The target is a D-alanyl-D-alanine dipeptidase from Tissierellia, or possibly one domain of it, and the binder is a miniprotein of 66 residues.

Target sequence: MKALDYGLVDLSELDPDFVIELRYASKNNFTGQRIYEFDKCYIYEKTAQLLIKAKEVFKKDGFGVKIWDTYRPHRAQAKLWQVYPDDNFVARAPDLDNYKPRVSHMNGMSVDLTLLDKSGQELFMPTGFDEFTENAHPLKSRAPKEALDNAHYLRRVMLEIGFTPSNTEWWHFNDGIHKPVAYSDLLLK

Starting binder sequence: MKGISLEELKNLFRKHFEEEPSEETLRNAAEMIEYDVPIEELALYLRIAVESASVEELVKAFEAAE

In silico complex, binder last:
Amino acid sequence: MKALDYGLVDLSELDPDFVIELRYASKNNFTGQRIYEFDKCYIYEKTAQLLIKAKEVFKKDGFGVKIWDTYRPHRAQAKLWQVYPDDNFVARAPDLDNYKPRVSHMNGMSVDLTLLDKSGQELFMPTGFDEFTENAHPLKSRAPKEALDNAHYLRRVMLEIGFTPSNTEWWHFNDGIHKPVAYSDLLLK
Amino acid sequence: MKGISLEELKNLFRKHFEEEPSEETLRNAAEMIEYDVPIEELALYLRIAVESASVEELVKAFEAAE
């Protein structure tokens, strides 16, 4: 079974304006290990449509969009825990018998992103990707004003389009418009 | 809107709308209020949780509660 049979699309095929840098498809993440067996940015097709709308708003304002994570299969979540067994950093993968459609990233309806300036450089943001500190919290952060303003701008546009922000990760947003779906790991091999 | 309780927020929704947000959504909204998030931004967040509401209606309801 292919991802398209379950409503997942490759974001870069749909819209090449996104800069794809999947942090778990390389060693450039907090674990130091490649977690994904794939390098395509899979995302639920209706969530991709919302994300493209957000990207057009950012583009009109002079910003590019870099994607750090989207669909995360159950086996990848389990591998994250295996590699880094620390509840402060990694949620345990749910039981496959209790696999619910609302699990962030695993339903393909979450996105981790940042913004790029006109030179293609990442905007100054409160933290790096997956820096699990209080400065990553949108409302509690004590980062410099410029970083807080940039993260707030990101959050405001995403909210206007229909995504909901994370309380703990400034880069993380969930599709707030569409009903969650569930995907099986076995469908992507 | 400092210090609004979850129960006060639930009552505001019951008064103005037929739908009630989840407990998680209400806790997130209460945190936004505590940190002085602008009313329009709070309304943008909550319109997702209350299908029958518009941003304008939510802003009006919150302004009336002040």
């Amino acid at each position: 079974m292919k991802a398209l049979d379950y409503g997942l699309v490759d974001l870069s095929e749909l819209d090449p304006d996104f800069v794809i840098e999947l942090r778990y498809a390389s060693k450039n993440n907090f674990t130091g290990q490649r977690i994904y067996e794939f390098d395509k940015c899979y995302i639920y097709e209706k969530t991709a449509q919302l994300l493209i709308k957000a990207k057009e708003v950012f583009k009109k304002d002079g910003f590019g969009v870099k994607i750090w994570d989207t669909y995360r299969p159950h086996r990848a979540q389990a591998k994250l825990w295996q590699v880094y067994p620390d509840d402060n950093f990694v949620a345990r993968a749910p039981d496959l018998d209790n696999y619910k459609p609302r699990v962030s990233h695993m339903n393909g309806m979450s996105v981790d992103l940042t913004l790029l300036d006109k030179s293609g450089q990442e905007l100054f943001m409160p933290t790096g990707f997956d820096e699990f500190t209080e400065n990553a919290h949108p409302l509690k952060s004590r980062a410099p004003k410029e970083a807080l303003d940039n993260a707030h701008y990101l959050r405001r546009v995403m909210l206007e389009i229909g995504f909901t922000p994370s309380n703990t990760e400034w880069w993380h947003f969930n599709d707030g418009i569409h009903k969650p779906v569930a995907y099986s790991d076995l469908l992507l091999k | 809107m400092k210090g609004i309780s979850l129960e006060e927020l639930k009552n505001l929704f019951r008064k103005h709308f037929e739908e009630e947000p989840s407990e998680e959504t209400l806790r997130n909204a209460a945190e936004m209020i505590e940190y002085d998030v602008p009313i329009e931004e709070l309304a943008l967040y909550l319109r997702i949780a209350v299908e029958s509401a518009s941003v304008e209606e939510l802003v009006k309801a919150f302004e009336a509660a002040e």

The site on the target centres on a helix bearing H152, R155, R156, L159 and E160, followed by G162 and a strand bearing T164 and P165. Loops contribute L139, K140, N167 and G176. Throughout, residues numbered above 100 belong to the target and the rest to the binder. All structures and effects described here come from computational prediction rather than measurement.

In the starting complex, the binder's second helix presents N28 to N167, and E31 and Y35 to the loop around L139. Its third helix runs E40, E41, L44, Y45, R47 and I48 across the target's helix and strand. Each variant is compared with the template, the best design so far, which is initially the starting binder.

Introduced into the binder's second helix, E31V and M32D are together a large setback for predicted binding. In the template, E31 packs against the target's L139 and M32 only grazes it. The variant has no reliable bound pose, so its contacts cannot be read. Shortening one side chain and charging the other may spoil the cover over this leucine, but the two effects cannot be separated.

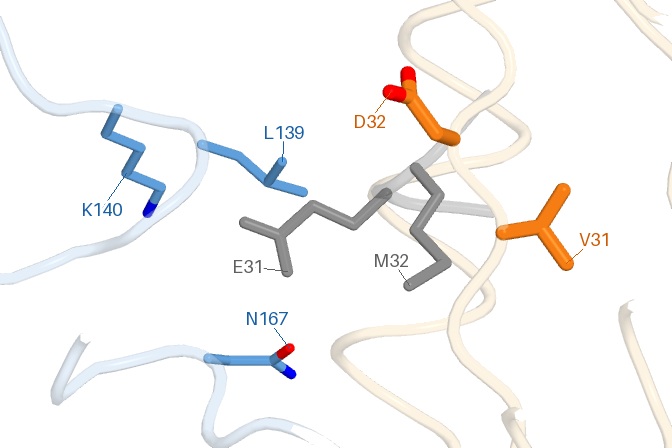
E31V and M32D laid onto the template's pose near L139, K140 and N167, with old side chains gray, new ones orange and target residues blue. In every panel, a dashed line is a polar contact in that particular model; the text follows the consensus of the predictions, so the two can differ.

The predicted binding call for I48L with A53V is a gain. Leucine at position 48 lies against the same target residues as isoleucine did: G162, T164 and G176. Position 53, in a binder loop, makes no lasting contact in either form. Glycines leave backbone exposed, and leucine, which branches farther from its own backbone, may fit that surface better. The credit cannot be divided, however, and both mutations enter the template.

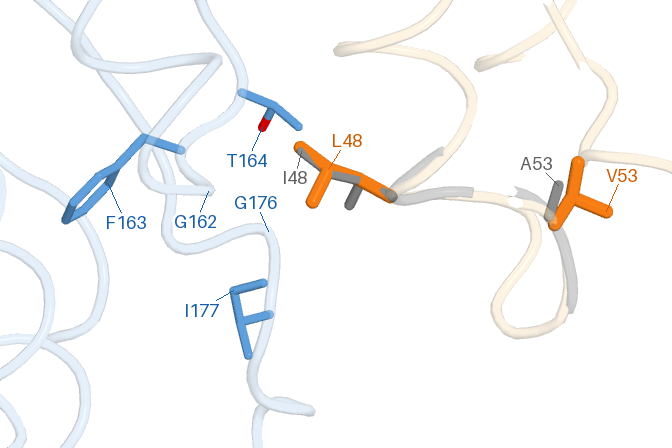
I48L and A53V, shown with target residues G162, F163, T164, G176 and I177.

Grafting A30L onto the template improves its predicted grip on the target. Neither alanine nor leucine at this second-helix position holds a contact with the target, but the neighbouring E31 gains a salt bridge to the target's K140. The benefit is presumably indirect, with the larger side chain perhaps settling the helix so that E31 is better placed. A30L is carried forward.

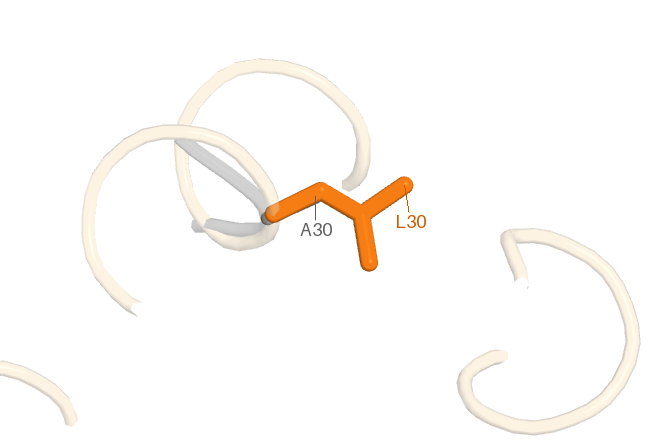
A30L, with no target residue close enough to be drawn.

Placed in the third helix, E41K is a severe setback for modelled binding. The template's E41 accepts a hydrogen bond from H152, forms a salt bridge with R155, and packs against R156 and L159. With lysine, no dependable complex is predicted. The likely reason is electrostatic: a carboxylate complements this arginine-rich face, whereas a positive charge would be repelled by it.

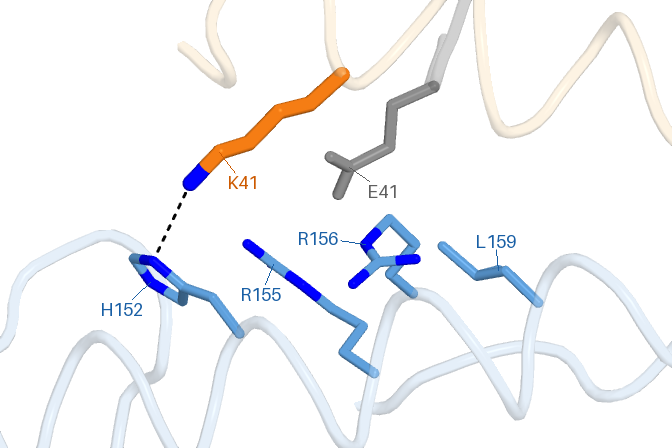
E41K beside the target's H152, R155, R156 and L159.

For L44Y with L48Y, the computed call is a heavy loss. In the template, L44 rests on the target's R156 and E160, while L48 covers G162, T164 and G176. The double mutant cannot be placed on the target with confidence. Two bulky rings on successive turns of the helix may hold it too far from the surface, although either one alone could be responsible.

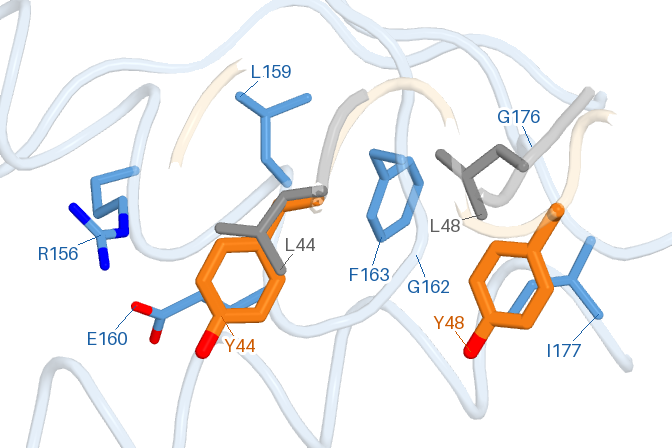
L44Y and L48Y among target residues R156, L159, E160, G162, F163, G176 and I177.

Grafting R47K onto the template greatly loosens its predicted grip. The binder's R47 donates hydrogen bonds to the backbone of L159 and E160, at the end of the target helix, whereas lysine finds no stable partner. L44 also loses its packing on R156 and E160, and L48 loses G176. New contacts from N28 and E31 to N167, and from V37 to L139, do not compensate. Since the charge is unchanged, what probably matters is arginine's reach and its guanidinium group, which can engage several carbonyls at once.

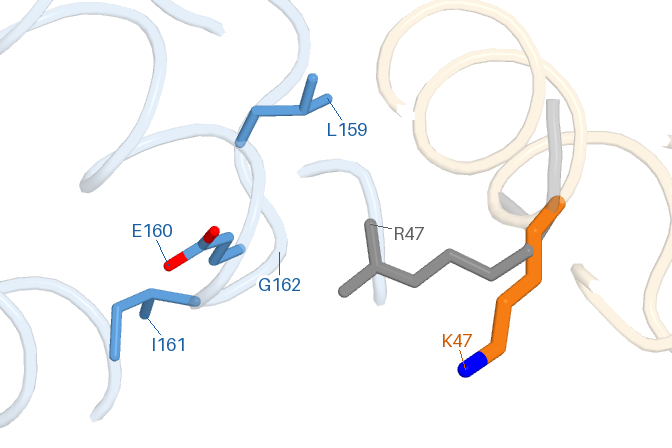
R47K next to the target's L159, E160, I161 and G162.

Introduced into the third helix, A49H is an essentially neutral change for predicted binding. Alanine has no regular contact with the target, while histidine reaches T164 and packs against it. Meanwhile, the binder's E41 loses its packing on R156, so one contact may simply offset the other. The template keeps its alanine.

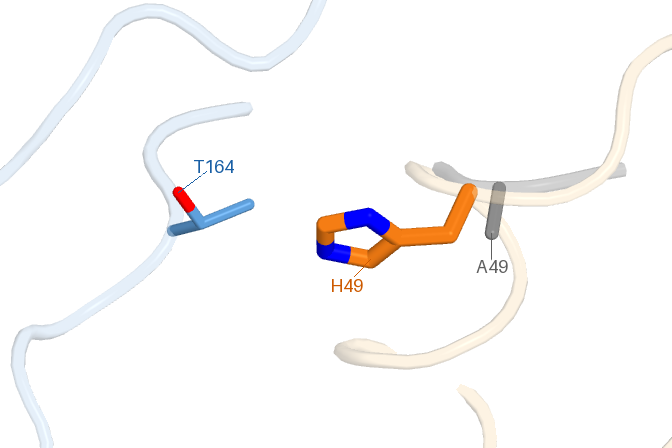
A49H beside the target's T164.

The predicted call for N28H with Y35E is a loss. Histidine at position 28 preserves the asparagine's hydrogen bond to the target's N167 and adds packing there. At position 35, tyrosine lay across L139 and K140, but glutamate scarcely reaches L139. The contacts point to removal of the aromatic ring as the likelier cost, though neither mutation is tested alone.

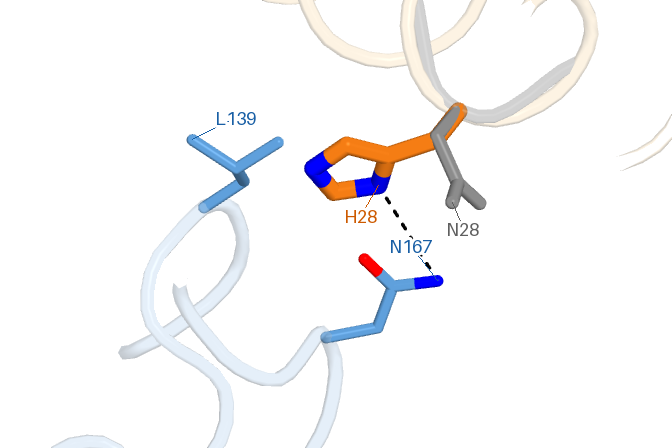
N28H, shown with the target's L139 and N167.

Grafting E19N and A49H together onto the template improves its modelled grip. Position 19, in a binder loop, has no persistent target contact before or after. H49 packs on T164 and this time also hydrogen bonds to it, while E41 again gives up its packing on R156. Because A49H alone is neutral on the same template, the gain appears to need E19N, either by itself or in concert with the histidine. The contacts do not show how that loop residue acts. Both mutations join the template.

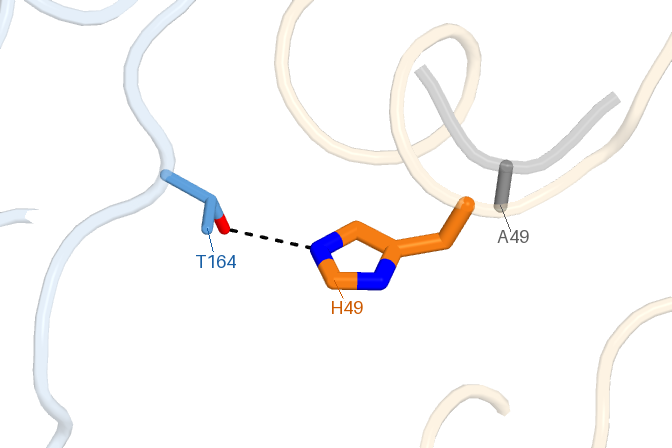
A49H and the neighbouring target residue T164.

Made together, Y35M and L44I are a major setback for predicted binding, and the binder adopts a different pose. Position 35 trades its packing on L139 and K140 for a backbone hydrogen bond to N167. Position 44 now lies on L159 and E160 instead of R156 and E160. Both replacements are hydrophobic, which suggests that the original arrangement depends on shape at one or both positions, and that nonpolar character alone is insufficient.

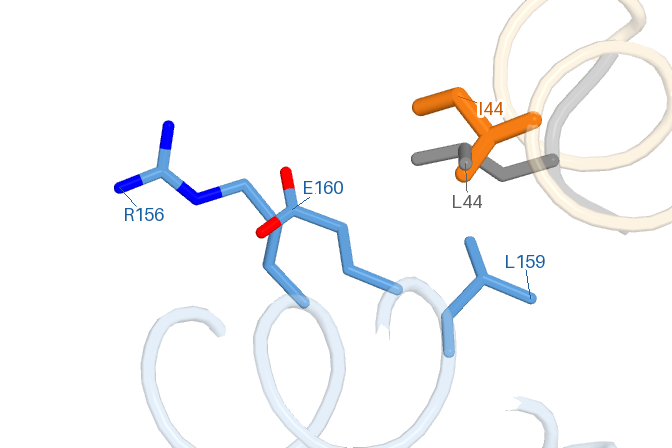
L44I near target residues R156, L159 and E160.

The computed binding call for R47V with E51D is a loss. Valine cannot make the arginine's hydrogen bonds to the backbone of L159 and E160, and it forms no other lasting contact. Loop position 51 engages the target with neither acid, and E41 regains its packing on R156. The missing hydrogen bonds are the probable cause, as with lysine, but the contacts leave it uncertain why this loss is the milder of the two.

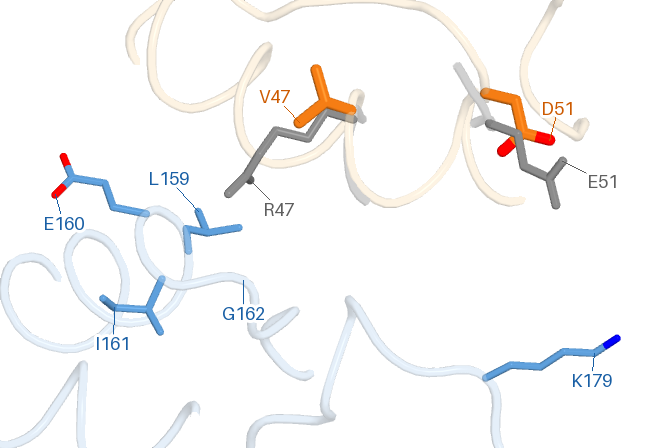
R47V and E51D, with the target's L159, E160, I161, G162 and K179.

Grafting Y45K and L48H onto the template sharply loosens its predicted grip, and the pose shifts. The binder's Y45 packed on L159 and P165, whereas lysine hydrogen bonds to T164. H48 keeps contact with G162, exchanges T164 and G176 for I177, and hydrogen bonds to the backbone of E160. Elsewhere, E24 pairs with the target's R102, E41 packs on R155 and L44 on L159, but N28 releases N167 and E31 releases both L139 and K140. The new polar contacts seem a poor substitute for the hydrophobic packing that seated the third helix.

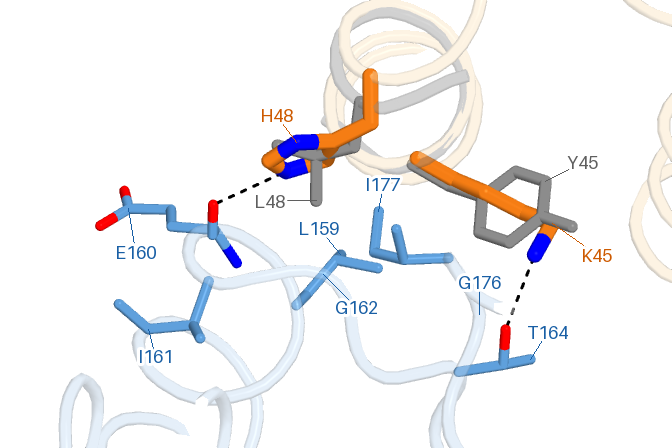
Y45K and L48H, with the old binder laid onto the new pose, near target residues L159, E160, I161, G162, T164, G176 and I177.

Introduced into the second helix, M32I is a large setback for predicted binding. Methionine only brushes the target's L139, while isoleucine packs against it, and the neighbouring E31 loses its own packing there. This small exchange does not explain so large an effect. One possibility is that the flexible methionine suits the binder's own helix packing better than a shorter, branched side chain, which would also fit the earlier result with aspartate.

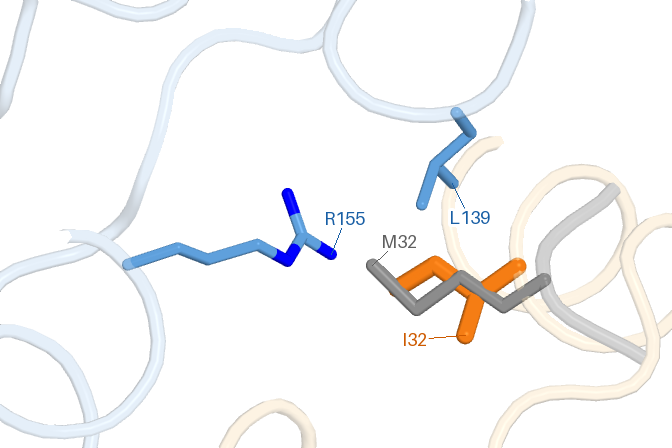
M32I beside the target's L139 and R155.

For E31Y with R47H, the predicted call is a steep loss. The template's E31 packs on L139 and pairs with K140, and R47 bonds to the backbone of L159 and E160. No trustworthy pose emerges for the variant. Tyrosine cannot form the salt bridge and histidine lacks arginine's reach, so anchors on both binder helices are probably weakened at once.

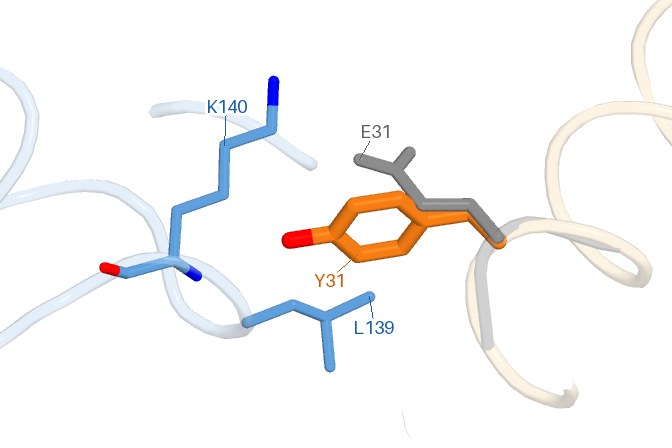
E31Y laid onto the template's pose, next to the target's L139 and K140.

Grafting L44Q and L48I onto the template greatly loosens its expected grip. The leucines covered R156 and E160, and G162, T164 and G176, respectively, but the variant yields no convincing complex. Isoleucine at position 48 made those same contacts in the starting binder, which casts suspicion on the polar glutamine at 44. The reversal of I48L may nevertheless contribute.

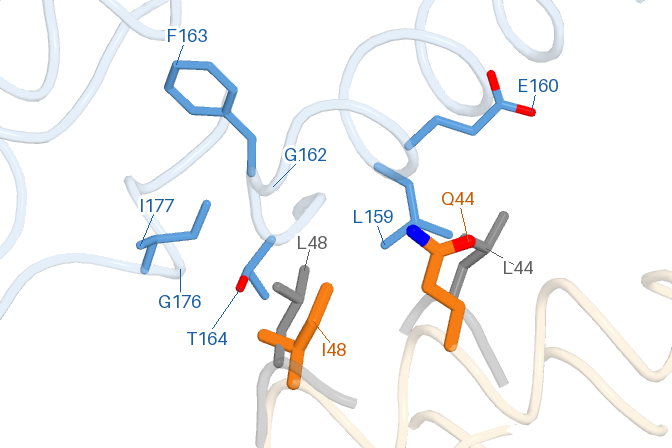
L44Q and L48I among target residues L159, E160, G162, F163, T164, G176 and I177.

On its own, L48E is a severe setback for modelled binding. Leucine's packing on G162, T164 and G176 gives way to a prediction with no well-defined pose. None of these target residues offers a positive charge, so a glutamate here would probably shed water without gaining a partner. This single mutation shows directly that the predictions are sensitive to position 48.

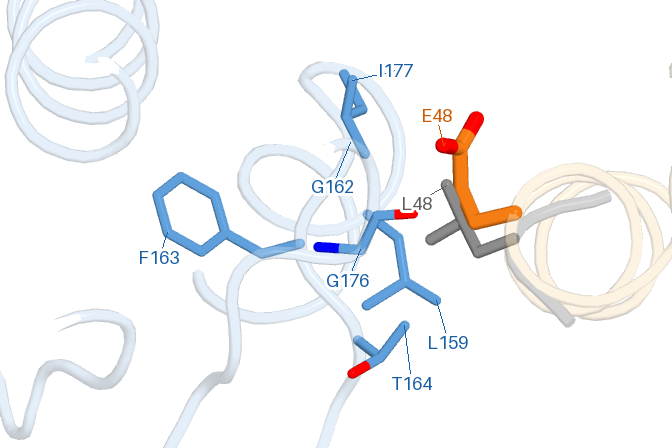
L48E facing the target's L159, G162, F163, T164, G176 and I177.

The predicted binding call for Y45L with L48I is a large loss. Leucine at 45 keeps L159 but touches T164 in place of P165, and isoleucine at 48 keeps the two glycines but loses T164. The binder's R47 forfeits both backbone hydrogen bonds and E31 its salt bridge to K140, although E31 gains a hydrogen bond to N167 and V37 packs on L139. Together, the two nonpolar replacements appear to reseat the helix enough to disturb polar contacts elsewhere.

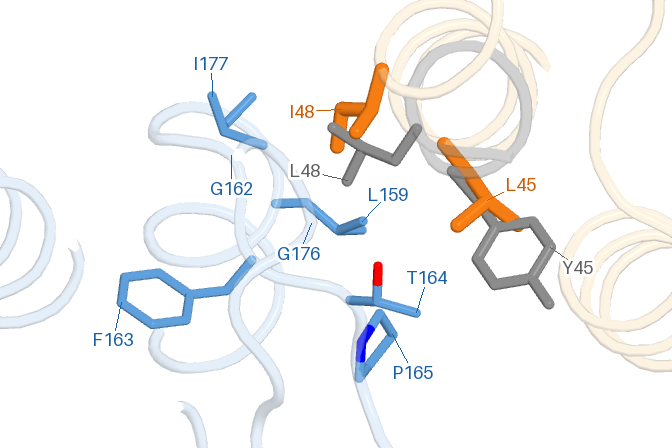
Y45L and L48I, shown with target residues L159, G162, F163, T164, P165, G176 and I177.

The best design is therefore the template carrying E19N, A30L, I48L, A49H and A53V. It is predicted to bind far better than the starting binder, with a confidently modelled interface.

Final binder sequence: MKGISLEELKNLFRKHFENEPSEETLRNALEMIEYDVPIEELALYLRLHVESVSVEELVKAFEAAE

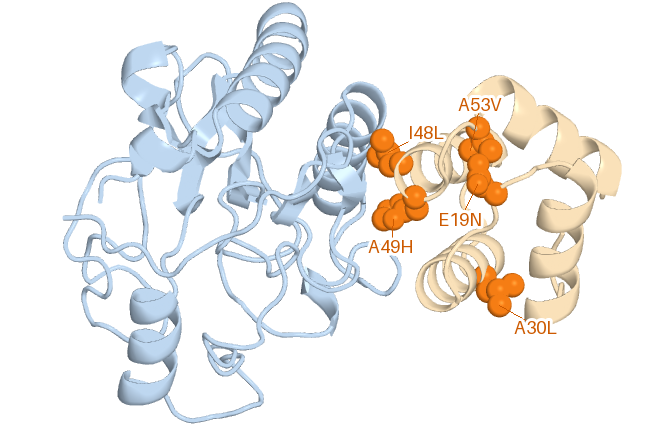
The whole final complex, with the target pale blue, the binder pale orange and the side chains that differ from the start as orange spheres.

Against this target, the predictions favor a binder whose third helix combines specific charges with closely fitted packing. They favor glutamate at 41 facing the target's H152 and R155, and arginine at 47 reaching the backbone of L159 and E160. E40 pairs with R156, though it is never varied. The nonpolar contacts are best served by leucine at 44 on R156 and E160, tyrosine at 45 on L159 and P165, and leucine at 48 on G162, T164 and G176, with the evidence for 44 and 45 coming only from paired mutations. Histidine at 49 adds a hydrogen bond to T164 but helps only in the company of E19N.

On the second helix, the favored arrangement has N28 bonding to N167, glutamate at 31 and tyrosine at 35 covering L139 and K140, methionine at 32, and leucine at 30 as indirect support. The predictions disfavor a positive charge at 41, a negative charge at 48, shorter side chains at 47, and pairs of substitutions that make the packing positions bulkier, more polar or differently branched. Even conservative changes such as R47K and M32I are predicted to be costly, while every predicted gain includes a mutation at a position with no direct hold on the target.